User: The target is a DUF3775 domain-containing protein from Bacteria, possibly one domain of it, and the binder is a nanobody.
Target sequence: MRDELLPFLAENDPDARFLNAHFSTDPEETGAELDRRTARELQALAADLHPRSLHALAWRYRHGDDVPADHAKFKDLLAAAALLGNKPARQDLAHILERDLGLSGLGKRFPRNEDE
Starting nanobody sequence: QVQLVESGGGSVQPGESLRLSCQASGRTFYKYSMAWYRQAPGKQRELVARITFDGVTEYGDSAWGRFTISRDNTRNTVYLQMTSLNVEDTAVYYCNGLRLYGGGGRDAEDYWGRGTQVTVSS

Co-folded model of the target and the binder:
């Protein structure tokens, strides 16, 4: 499984780097060390505008996992991923907007197409 | 520890639709690959659908073309939309959350809900 990534990692393929960032092949790497390495790799990939990494990094900022929690960065990274074609990020934005409209006076004062 | 609670099961007629929900506890839901499994009486538990932590979907043979898995990280919830139900879909449906680390100092994290019954009968 991971060995199938090796040729793509040798070419610095960002999708292979994304997958590899979430697994450890070093039996001495702890879960905490892996979590920190995942966060570092996601930051590097997101700096190069890799859409899956922008999406994954957004959620780490939402929860403060190996980065300081930052809801503005969460939304900015999520929006960037969505604009770059990441479908899960677009769905997350739709869920956030529906929640915000349903929790604000807008959803209660104006008809919604799918409002109950 | 993560707790998973399924809801939305019930009795329906063939051809009808149901939507199952699974609510996860805690702040770590977004890190988990989530899945729906089912077990009919006298059969082994089988994969229905899986969605990775970052939104990639996979479907078992029995669900192909009829069921849709989705997740909402803002609500810590995974869904299974089931359409065109038939009697063979009668089973207990289980929510599963999985996180694999590969190696290092952590074991894989594998959590199961208690299940929700779906019954399709005329």
């Amino acid at each position: 499984m991971r060995d199938e990534l090796l040729p793509f990692l040798a070419e610095n393929d960002p999708d292979a780097r994304f997958l590899n960032a979430h697994f450890s092949t070093d039996p001495e790497e702890t879960g905490a060390e892996l979590d920190r390495r995942t966060a570092r790799e996601l930051q590097a990939l997101a700096a190069d505008l890799h859409p899956r990494s922008l999406h994954a990094l957004a959620w780490r900022y939402r929860h403060g996992d190996d980065v300081p929690a930052d809801h503005a960065k969460f939304k900015d990274l999520l929006a960037a991923a969505a604009l770059l074609g990441n479908k899960p990020a677009r769905q997350d934005l739709a869920h956030i907007l529906e929640r915000d409209l349903g929790l604000s006076g807008l959803g209660k004062r104006f008809p919604r197409n799918e409002d109950e | 520890q993560v707790q998973l609670v399924e809801s939305g099961g019930g009795s329906v007629q063939p051809g009808e639709s149901l939507r199952l929900s699974c609510q996860a506890s805690g702040r770590t839901f977004y890190k988990y690959s989530m899945a729906w499994y089912r077990q009919a009486p006298g059969k082994q538990r089988e994969l229905v659908a899986r969605i990775t932590f970052d939104g990639v979907t996979e479907y078992g043979d029995s669900a192909w073309g009829r069921f849709t898995i989705s997740r909402d990280n803002t609500r810590n919830t995974v869904y299974l939309q089931m359409t065109s139900l038939n009697v063979e879909d009668t089973a207990v449906y289980y929510c599963n959350g999985l996180r694999l680390y590969g190696g290092g100092g952590r074991d894989a994290e594998d959590y199961w809900g208690r299940g929700t019954q779906v019954t399709v009968s005329s």
No binding experiment stands behind anything said here; the structures and the outcomes are all computed. Residues are numbered sequentially along each chain. What does F53→Y, in the nanobody's CDR2, do?

Model: The F53→Y mutant is expected to be a stronger binder than the starting sequence, by a plain margin. The binder's F53 packs against F18 and H22 on a target helix. Y53 gives up F18, but it stays on H22, adds a hydrogen bond to it and reaches A56. The modelled pose shifts too: the binder's K31 gains a salt bridge with the target's D35, R99 settles on G31 and L100 on H22. A likely reason is that tyrosine keeps the aromatic ring and adds a polar group that suits a histidine. F53→Y is carried forward into the parent sequence.

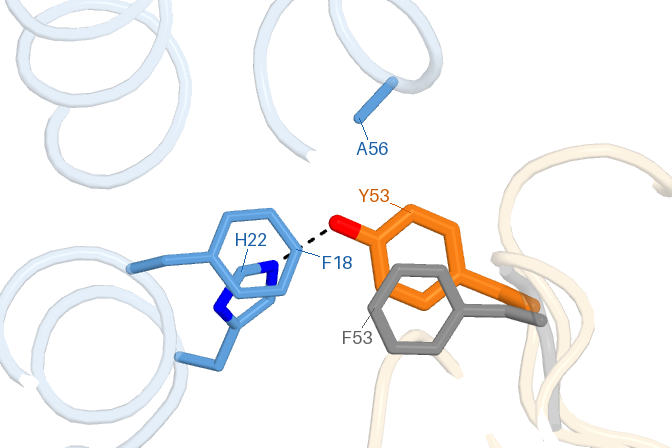
Close-up of F53→Y, with the old side chain in gray, the new one in orange and the target's F18, H22 and A56 in blue. The close-ups each come from a single predicted structure, whose polar contacts are dashed; the description keeps to bonds found in a majority of the models.

User: With Y53 in place, what about Y30→H in CDR1?

Model: This mutant is expected to be a much weaker binder than the parent sequence. Y30 lies across the target's W59, R60 and H63 and both packs on and hydrogen-bonds to D65. H30 keeps the hydrogen bond and most of the packing but loses R60. Two framework contacts appear, D72 with H95 and T74 with W59, without rescuing the prediction. The smaller ring probably covers less of this patch, though so large a drop is more than the contacts explain. The parent sequence keeps Y30.

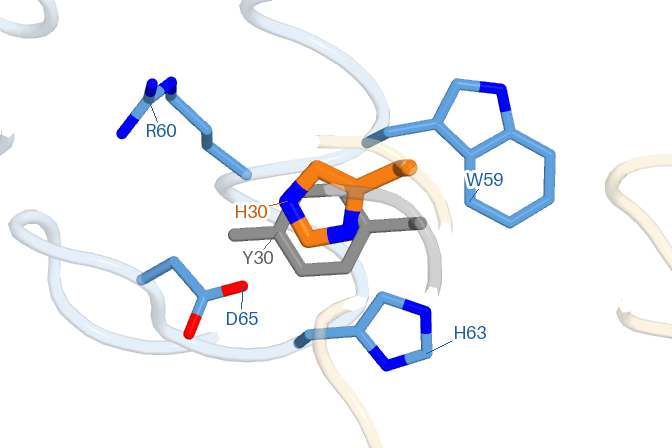
Close-up of Y30→H beside the target's W59, R60, H63 and D65.

User: Moving to CDR3, what happens with G103→M?

Model: The G103→M mutant is expected to be a weaker binder. In the parent sequence, G103 forms a backbone-to-backbone hydrogen bond with the target's S24, in a loop. M103 has no steady contact with the target, and the binder's R99 lets go of G31, while Y53 picks up F18. One inference is that a bulky side chain here keeps the CDR3 backbone from sitting against S24. The swap is not kept.

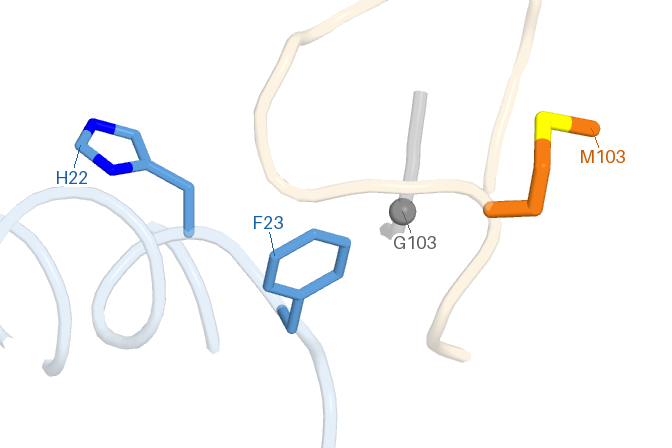
Close-up of G103→M with the target's H22 and F23.

User: And a much smaller side chain at the same place, G103→S?

Model: A much weaker binder is expected, even though S103 keeps the backbone hydrogen bond with the target's S24. That bond alone is therefore not enough. The modelled pose shifts, and three contacts go: Y53 with A56, R99 with G31 and L100 with H22. T74 gains W59 in exchange. Perhaps even a small side chain is too much at this position. G103 stays in the parent sequence.

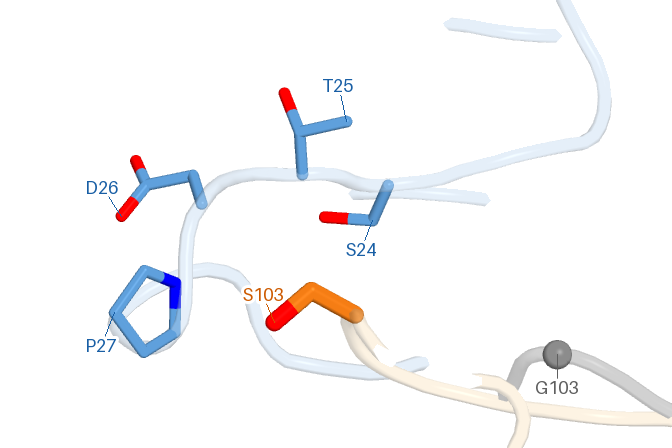
Close-up of G103→S, the old binder laid onto the new pose, with the target's S24, T25, D26 and P27.

User: What does G103→V do?

Model: It too is expected to be a much weaker binder than the parent sequence. V103 trades the backbone hydrogen bond with S24 for packing on the target's T25 and P27. The pose shifts, with the same three losses as for serine: A56, G31 and H22 are released by Y53, R99 and L100. D72 and T74 gain H95 and W59. The new greasy contact seems to cost more than it brings, which fits the idea that this spot favors having no side chain. The parent sequence is unchanged.

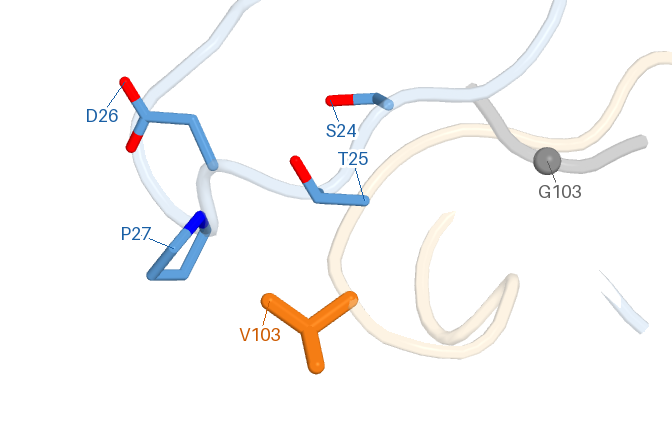
Close-up of G103→V, the old binder laid onto the new pose, with the target's S24, T25, D26 and P27.

User: Consider three swaps together, Y30→L/D54→S/G55→V, one in CDR1 and two in CDR2.

Model: The triple mutant is expected to be a much weaker binder. L30 touches only W59, losing R60, H63 and D65. D54 packs on the target's F18 and forms a salt bridge with R52; S54 has neither and rests on P88. V55 packs on R52, where G55 made only light contact with P88. The pose shifts, and K31 now pairs with D66. Losing the negative charge opposite R52 and the tyrosine's polar group plausibly both hurt, but the combination cannot say how much each matters. None of the three is kept.

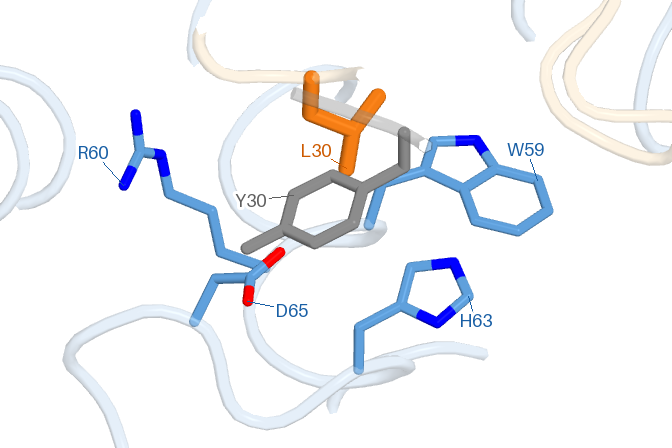
Close-up of Y30→L with the target's W59, R60, H63 and D65.

User: Back in CDR3, how does G104→K fare?

Model: It is expected to be a much weaker binder than the parent sequence. G104 only grazes the target's T30, G31 and L34, and K104 finds no steady contact at all. The pose shifts, costing Y53 its contact with A56, R99 with G31 and L100 with H22, while T74 gains W59. A long, charged side chain probably fits poorly where glycine passes so close to the target. G104 remains.

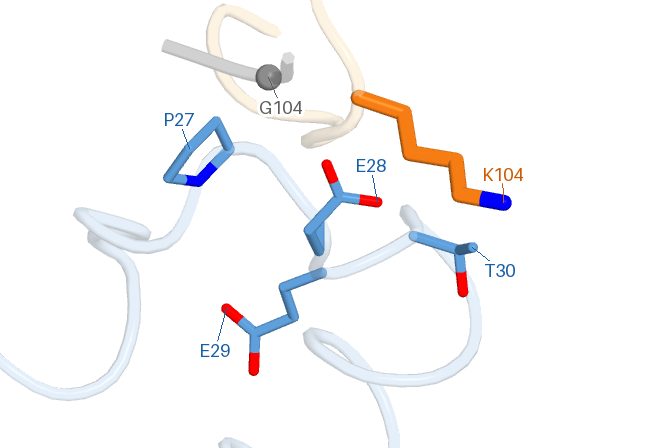
Close-up of G104→K, the old binder laid onto the new pose, with the target's P27, E28, E29 and T30.

User: What about L100→K, also in CDR3?

Model: The L100→K mutant is expected to be a weaker binder. L100 packs on the target's H22; K100 holds nothing steadily. Other contacts go as well: R27 loses its hydrogen bond to the backbone of H63, K31 its salt bridge with D35, and R99 its packing on G31. A charged side chain is likely a poor substitute for a greasy one against H22. The parent sequence keeps L100.

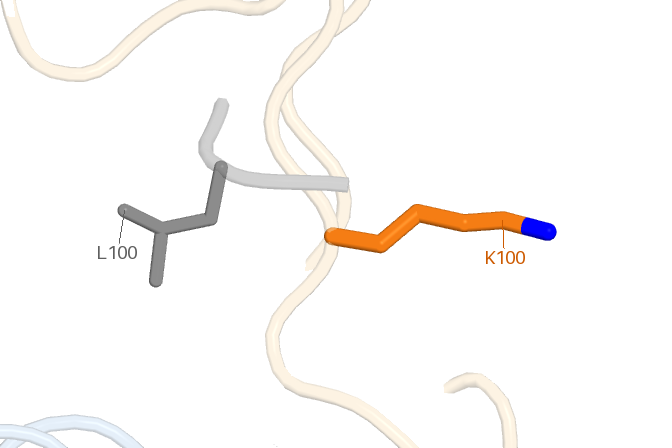
Close-up of L100→K, the old binder laid onto the new pose; no target residue is close enough to be drawn.

User: And K31→G/L100→S/Y101→R, spanning CDR1 and CDR3?

Model: This mutant is expected to be a much weaker binder, and the model no longer places it on the target with confidence, so its new contacts can't be read. What is at stake is clear from the parent sequence. K31 forms salt bridges with the target's D35 and D65, L100 packs on H22, and Y101 packs on F18 and H22 and hydrogen-bonds to R52. R101 would bring positive charge towards R52, a plausible problem, but the three swaps can't be separated. All are dropped.

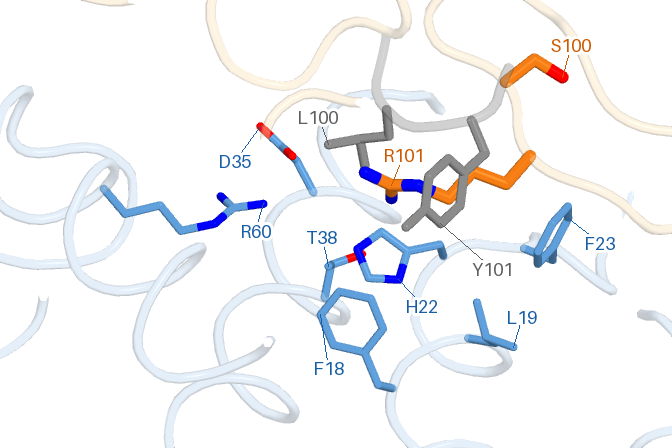
Close-up of Y101→R and L100→S, the mutant laid onto the earlier pose, with target residues including F18, H22 and D35.

User: What does R99→N do?

Model: A weaker binder is expected. R99 packs on the target's G31, hydrogen-bonds to its backbone and forms a salt bridge with D35. N99 keeps none of this. R27 also loses the backbone of H63, and R106 loses E28. Asparagine is shorter and uncharged, so it probably can't replace the arginine's hold on D35. R99 stays in the parent sequence.

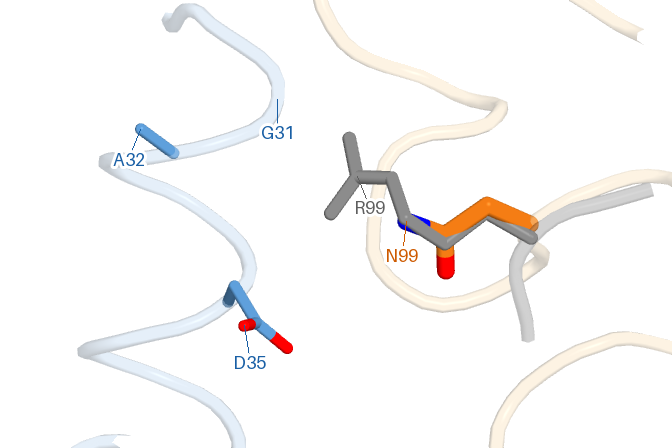
Close-up of R99→N with the target's G31, A32 and D35.

User: Next, R27→S/Y101→Q/G105→L, one swap in CDR1 and two in CDR3.

Model: The prediction is a much weaker binder, again without a trustworthy placement on the target. In the parent sequence, R27 hydrogen-bonds to the backbone of H63 and pairs with D65, Y101 covers F18 and H22 and bonds to R52, and G105 just brushes S24 and E29. Serine can't supply arginine's charge, and glutamine lacks tyrosine's ring, so lost contacts are a reasonable suspicion. Which swap does the damage stays open. The parent sequence stands.

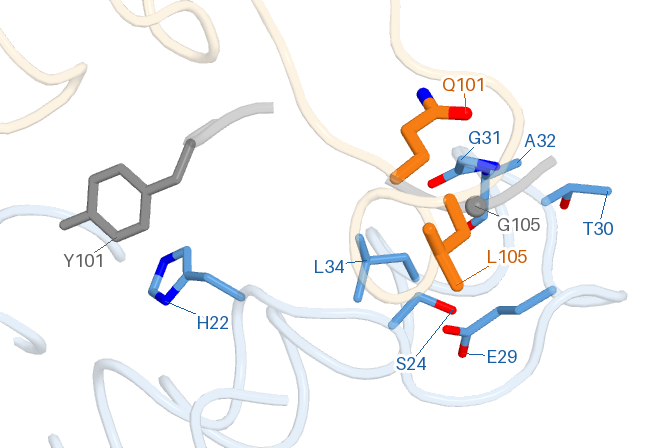
Close-up of Y101→Q and G105→L, the mutant laid onto the earlier pose, with target residues including H22, S24, E29 and L34.

User: How about R27→I alone?

Model: This mutant is expected to be a weaker binder than the parent sequence. I27 has no steady contact, so both the hydrogen bond to the backbone of H63 and the salt bridge with D65 are gone. The pose shifts: R99 leaves G31, and L100 and Y101 leave H22, though Y101 now touches G31. Isoleucine has no charge to offer the target's D65, which may be part of the cause. R27 is retained.

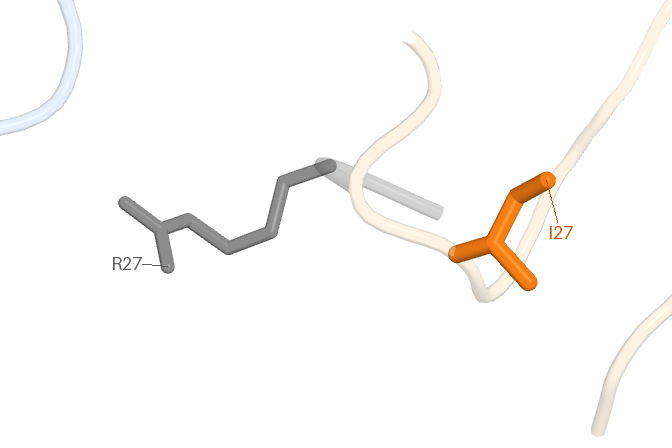
Close-up of R27→I, the old binder laid onto the new pose; no target residue is close enough to be drawn.

User: And G104→S?

Model: It is expected to be a much weaker binder. S104 loses even the light touch that G104 has on T30, G31 and L34. In the shifted pose, R99 releases G31, and L100 and Y101 release H22; the gains are D72 with H95, T74 with W59 and Y101 with G31. Since serine is small, bulk alone is an uncertain explanation, but any side chain may disturb the loop here. G104 is kept.

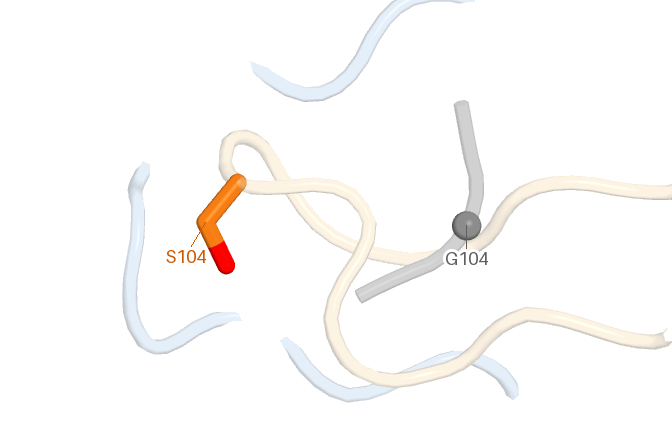
Close-up of G104→S, the old binder laid onto the new pose; no target residue is close enough to be drawn.

User: What about Y53→S/R99→K/L100→R, one in CDR2 and two in CDR3?

Model: A much weaker binder is expected. S53 loses Y53's hydrogen bond and packing with H22, and A56 with them. K99 keeps a positive charge yet makes no steady contact, so G31 and D35 are both let go. R100 moves from H22 to G31. The pose shifts, and Y101 also loses its hydrogen bond to R52. Serine is probably too small to replace the tyrosine, but the three effects are tangled together. The parent sequence does not change.

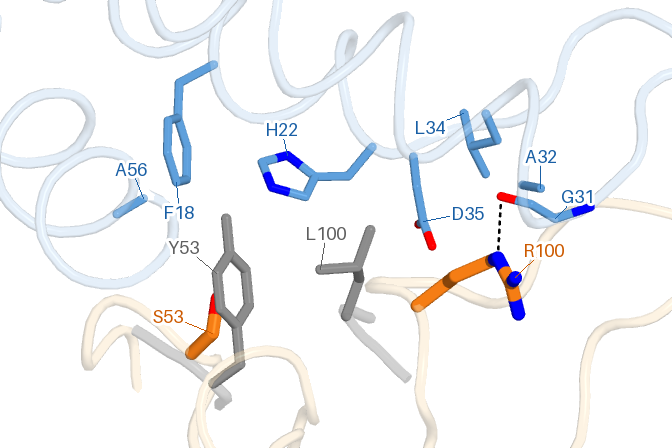
Close-up of L100→R and Y53→S with target residues including H22, G31, D35 and A56.

User: Now G104→A/G105→V/D107→E, all in CDR3.

Model: The mutant is expected to be a weaker binder, despite some new local contacts. A104 packs on T25, D26 and P27, with a backbone-to-backbone hydrogen bond to S24, and V105 packs on E29, T30 and L34. E107 keeps D107's hydrogen bond to the backbone of G31 but not its packing on T30. Elsewhere, D54 loses F18, R99 loses G31 and now sits near the like-charged R60, and L100 loses H22. The local gains may not repay those losses, and no single swap can be blamed. None is carried forward.

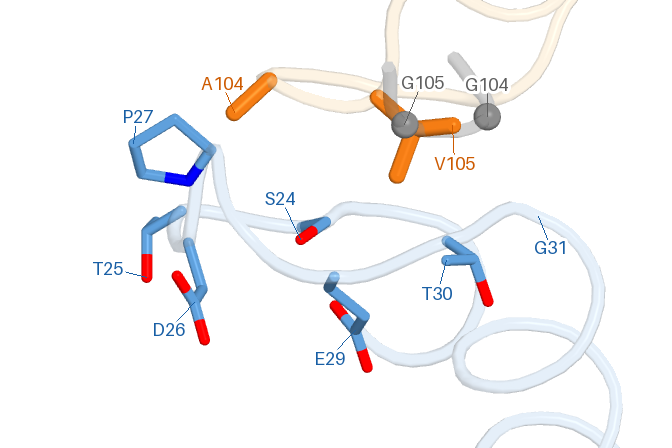
Close-up of G105→V and G104→A with target residues including S24, P27, E29 and T30.

User: What of D54→Q/V56→P/Y101→G, two swaps in CDR2 and one in CDR3?

Model: This is expected to be a much weaker binder. Q54 still packs on F18 but has no charge for a salt bridge with R52. V56 barely meets R52, and P56 meets nothing steadily. G101 has no side chain to cover F18 and H22 or bond to R52, and only grazes S24 and L34. K31 also loses D35, and R27 the backbone of H63. The missing charge and ring are likely contributors, in unknown shares. The parent sequence keeps all three residues.

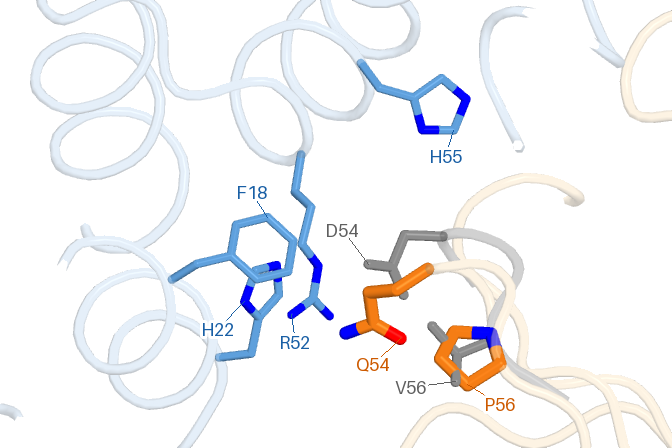
Close-up of D54→Q and V56→P with the target's F18, H22, R52 and H55.

User: And Y30→I, by itself?

Model: The Y30→I mutant is expected to be a weaker binder. I30 holds on to W59 only; R60, H63 and D65 are lost, along with the hydrogen bond to D65. Y53 also gives up H22, and D54 moves from F18 to P88. K31 gains a salt bridge with D66, and D72 a hydrogen bond to H95. Isoleucine has neither the ring nor the polar group of tyrosine, which probably explains the lost contacts. Y30 stays.

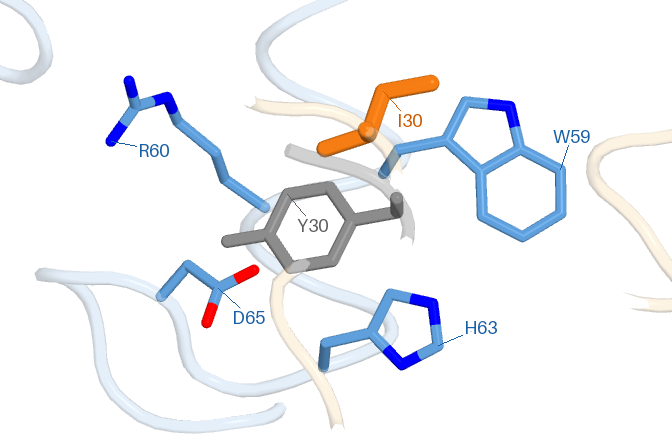
Close-up of Y30→I with the target's W59, R60, H63 and D65.

User: How does R99→H/Y101→M/G105→Y, all in CDR3, compare?

Model: This triple mutant is expected to be a much stronger binder than the parent sequence. H99 still packs on G31 and replaces the salt bridge to D35 with a hydrogen bond. M101 gives up the hydrogen bond to R52, keeps F18 and H22, and adds L19. Y105 packs on T30, G31 and L34, where G105 only brushed S24 and E29. L100 also reaches L34. More greasy and aromatic cover over this helix and loop is a plausible reason, but the swaps arrive together, so none can claim the credit. All three enter the parent sequence.

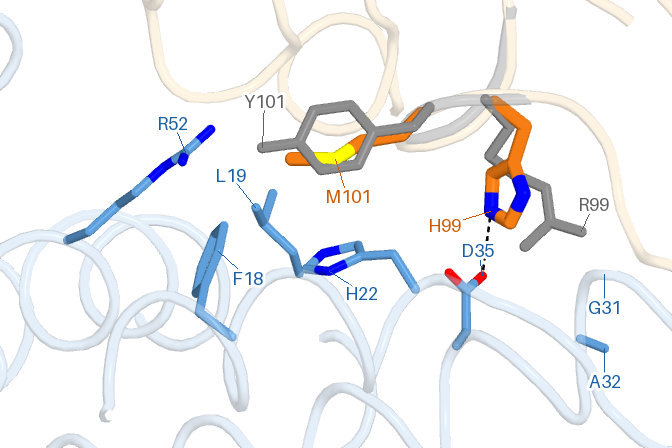
Close-up of Y101→M and R99→H with target residues including F18, L19, H22, G31 and D35.

User: From that parent sequence, what does R27→N/G104→S/Y105→T do?

Model: It is expected to be a much weaker binder, and the model gives no reliable placement from which to read new contacts. In the parent sequence, R27 now only skims H63, G104 makes a hydrogen bond to S24 through its backbone, and Y105 packs on T30, G31 and L34. Threonine is far smaller than tyrosine and has no ring, so that packing is probably reduced, but the share of each swap is unknown. The parent sequence stays as it was.

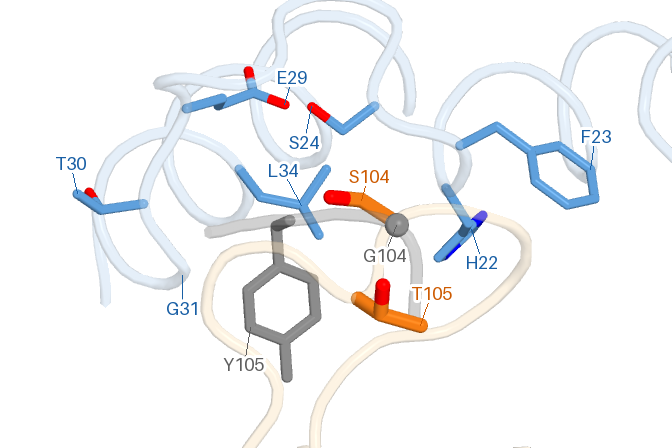
Close-up of Y105→T and G104→S, the mutant laid onto the earlier pose, with target residues including S24, T30, G31 and L34.

User: Which sequence comes out best overall?

Model: The best is the parent sequence as it now stands, with F53→Y/R99→H/Y101→M/G105→Y relative to the start. It is expected to be a much stronger binder than the starting nanobody.
Final nanobody sequence: QVQLVESGGGSVQPGESLRLSCQASGRTFYKYSMAWYRQAPGKQRELVARITYDGVTEYGDSAWGRFTISRDNTRNTVYLQMTSLNVEDTAVYYCNGLHLMGGGYRDAEDYWGRGTQVTVSS

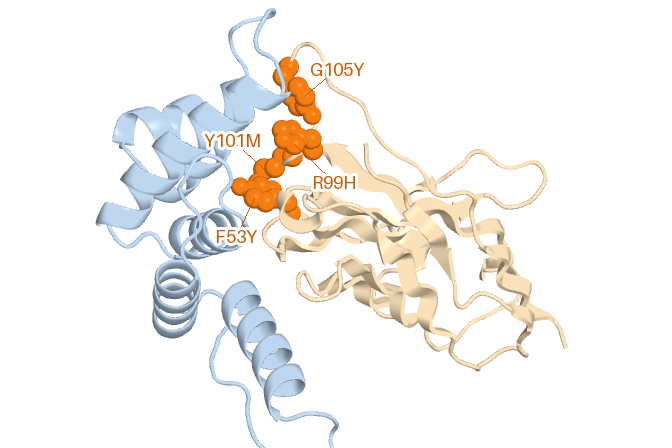
The whole final complex, target in pale blue and binder in pale orange, with the side chains that differ from the start as orange spheres.

User: So what does this target want from a binder?

Model: The predictions favor an aromatic residue with a polar group at positions 30 and 53. Y30 spans W59, R60, H63 and D65; histidine and isoleucine are each predicted weaker there alone, as is leucine in company. Y53 serves H22 and A56, and improves on phenylalanine in a direct comparison.

Charge matters around them. K31 faces D35 and D54 faces R52, and the mutants that lose either charge are predicted weaker, though always with other swaps present. R27 is less clear: every replacement goes with a weaker prediction, yet the final design barely uses its side chain.

In CDR3, position 99 needs a side chain that holds D35. Histidine does so in the best design, while asparagine alone, and lysine in a combination, lose it. Position 100 favors greasy leucine against H22 and L34, and lysine is predicted weaker there. M101 against F18, L19 and H22, and Y105 against T30, G31 and L34, look well suited, but their separate worth is untested.

Positions 103 and 104 are best left as glycine: every side chain tried there comes with a weaker prediction, even when the backbone hydrogen bond to S24 survives. The other things to avoid are charge at position 100 and small or greasy replacements for Y30. A new local contact is also no guarantee, since several mutants gain one and are still predicted to bind less well.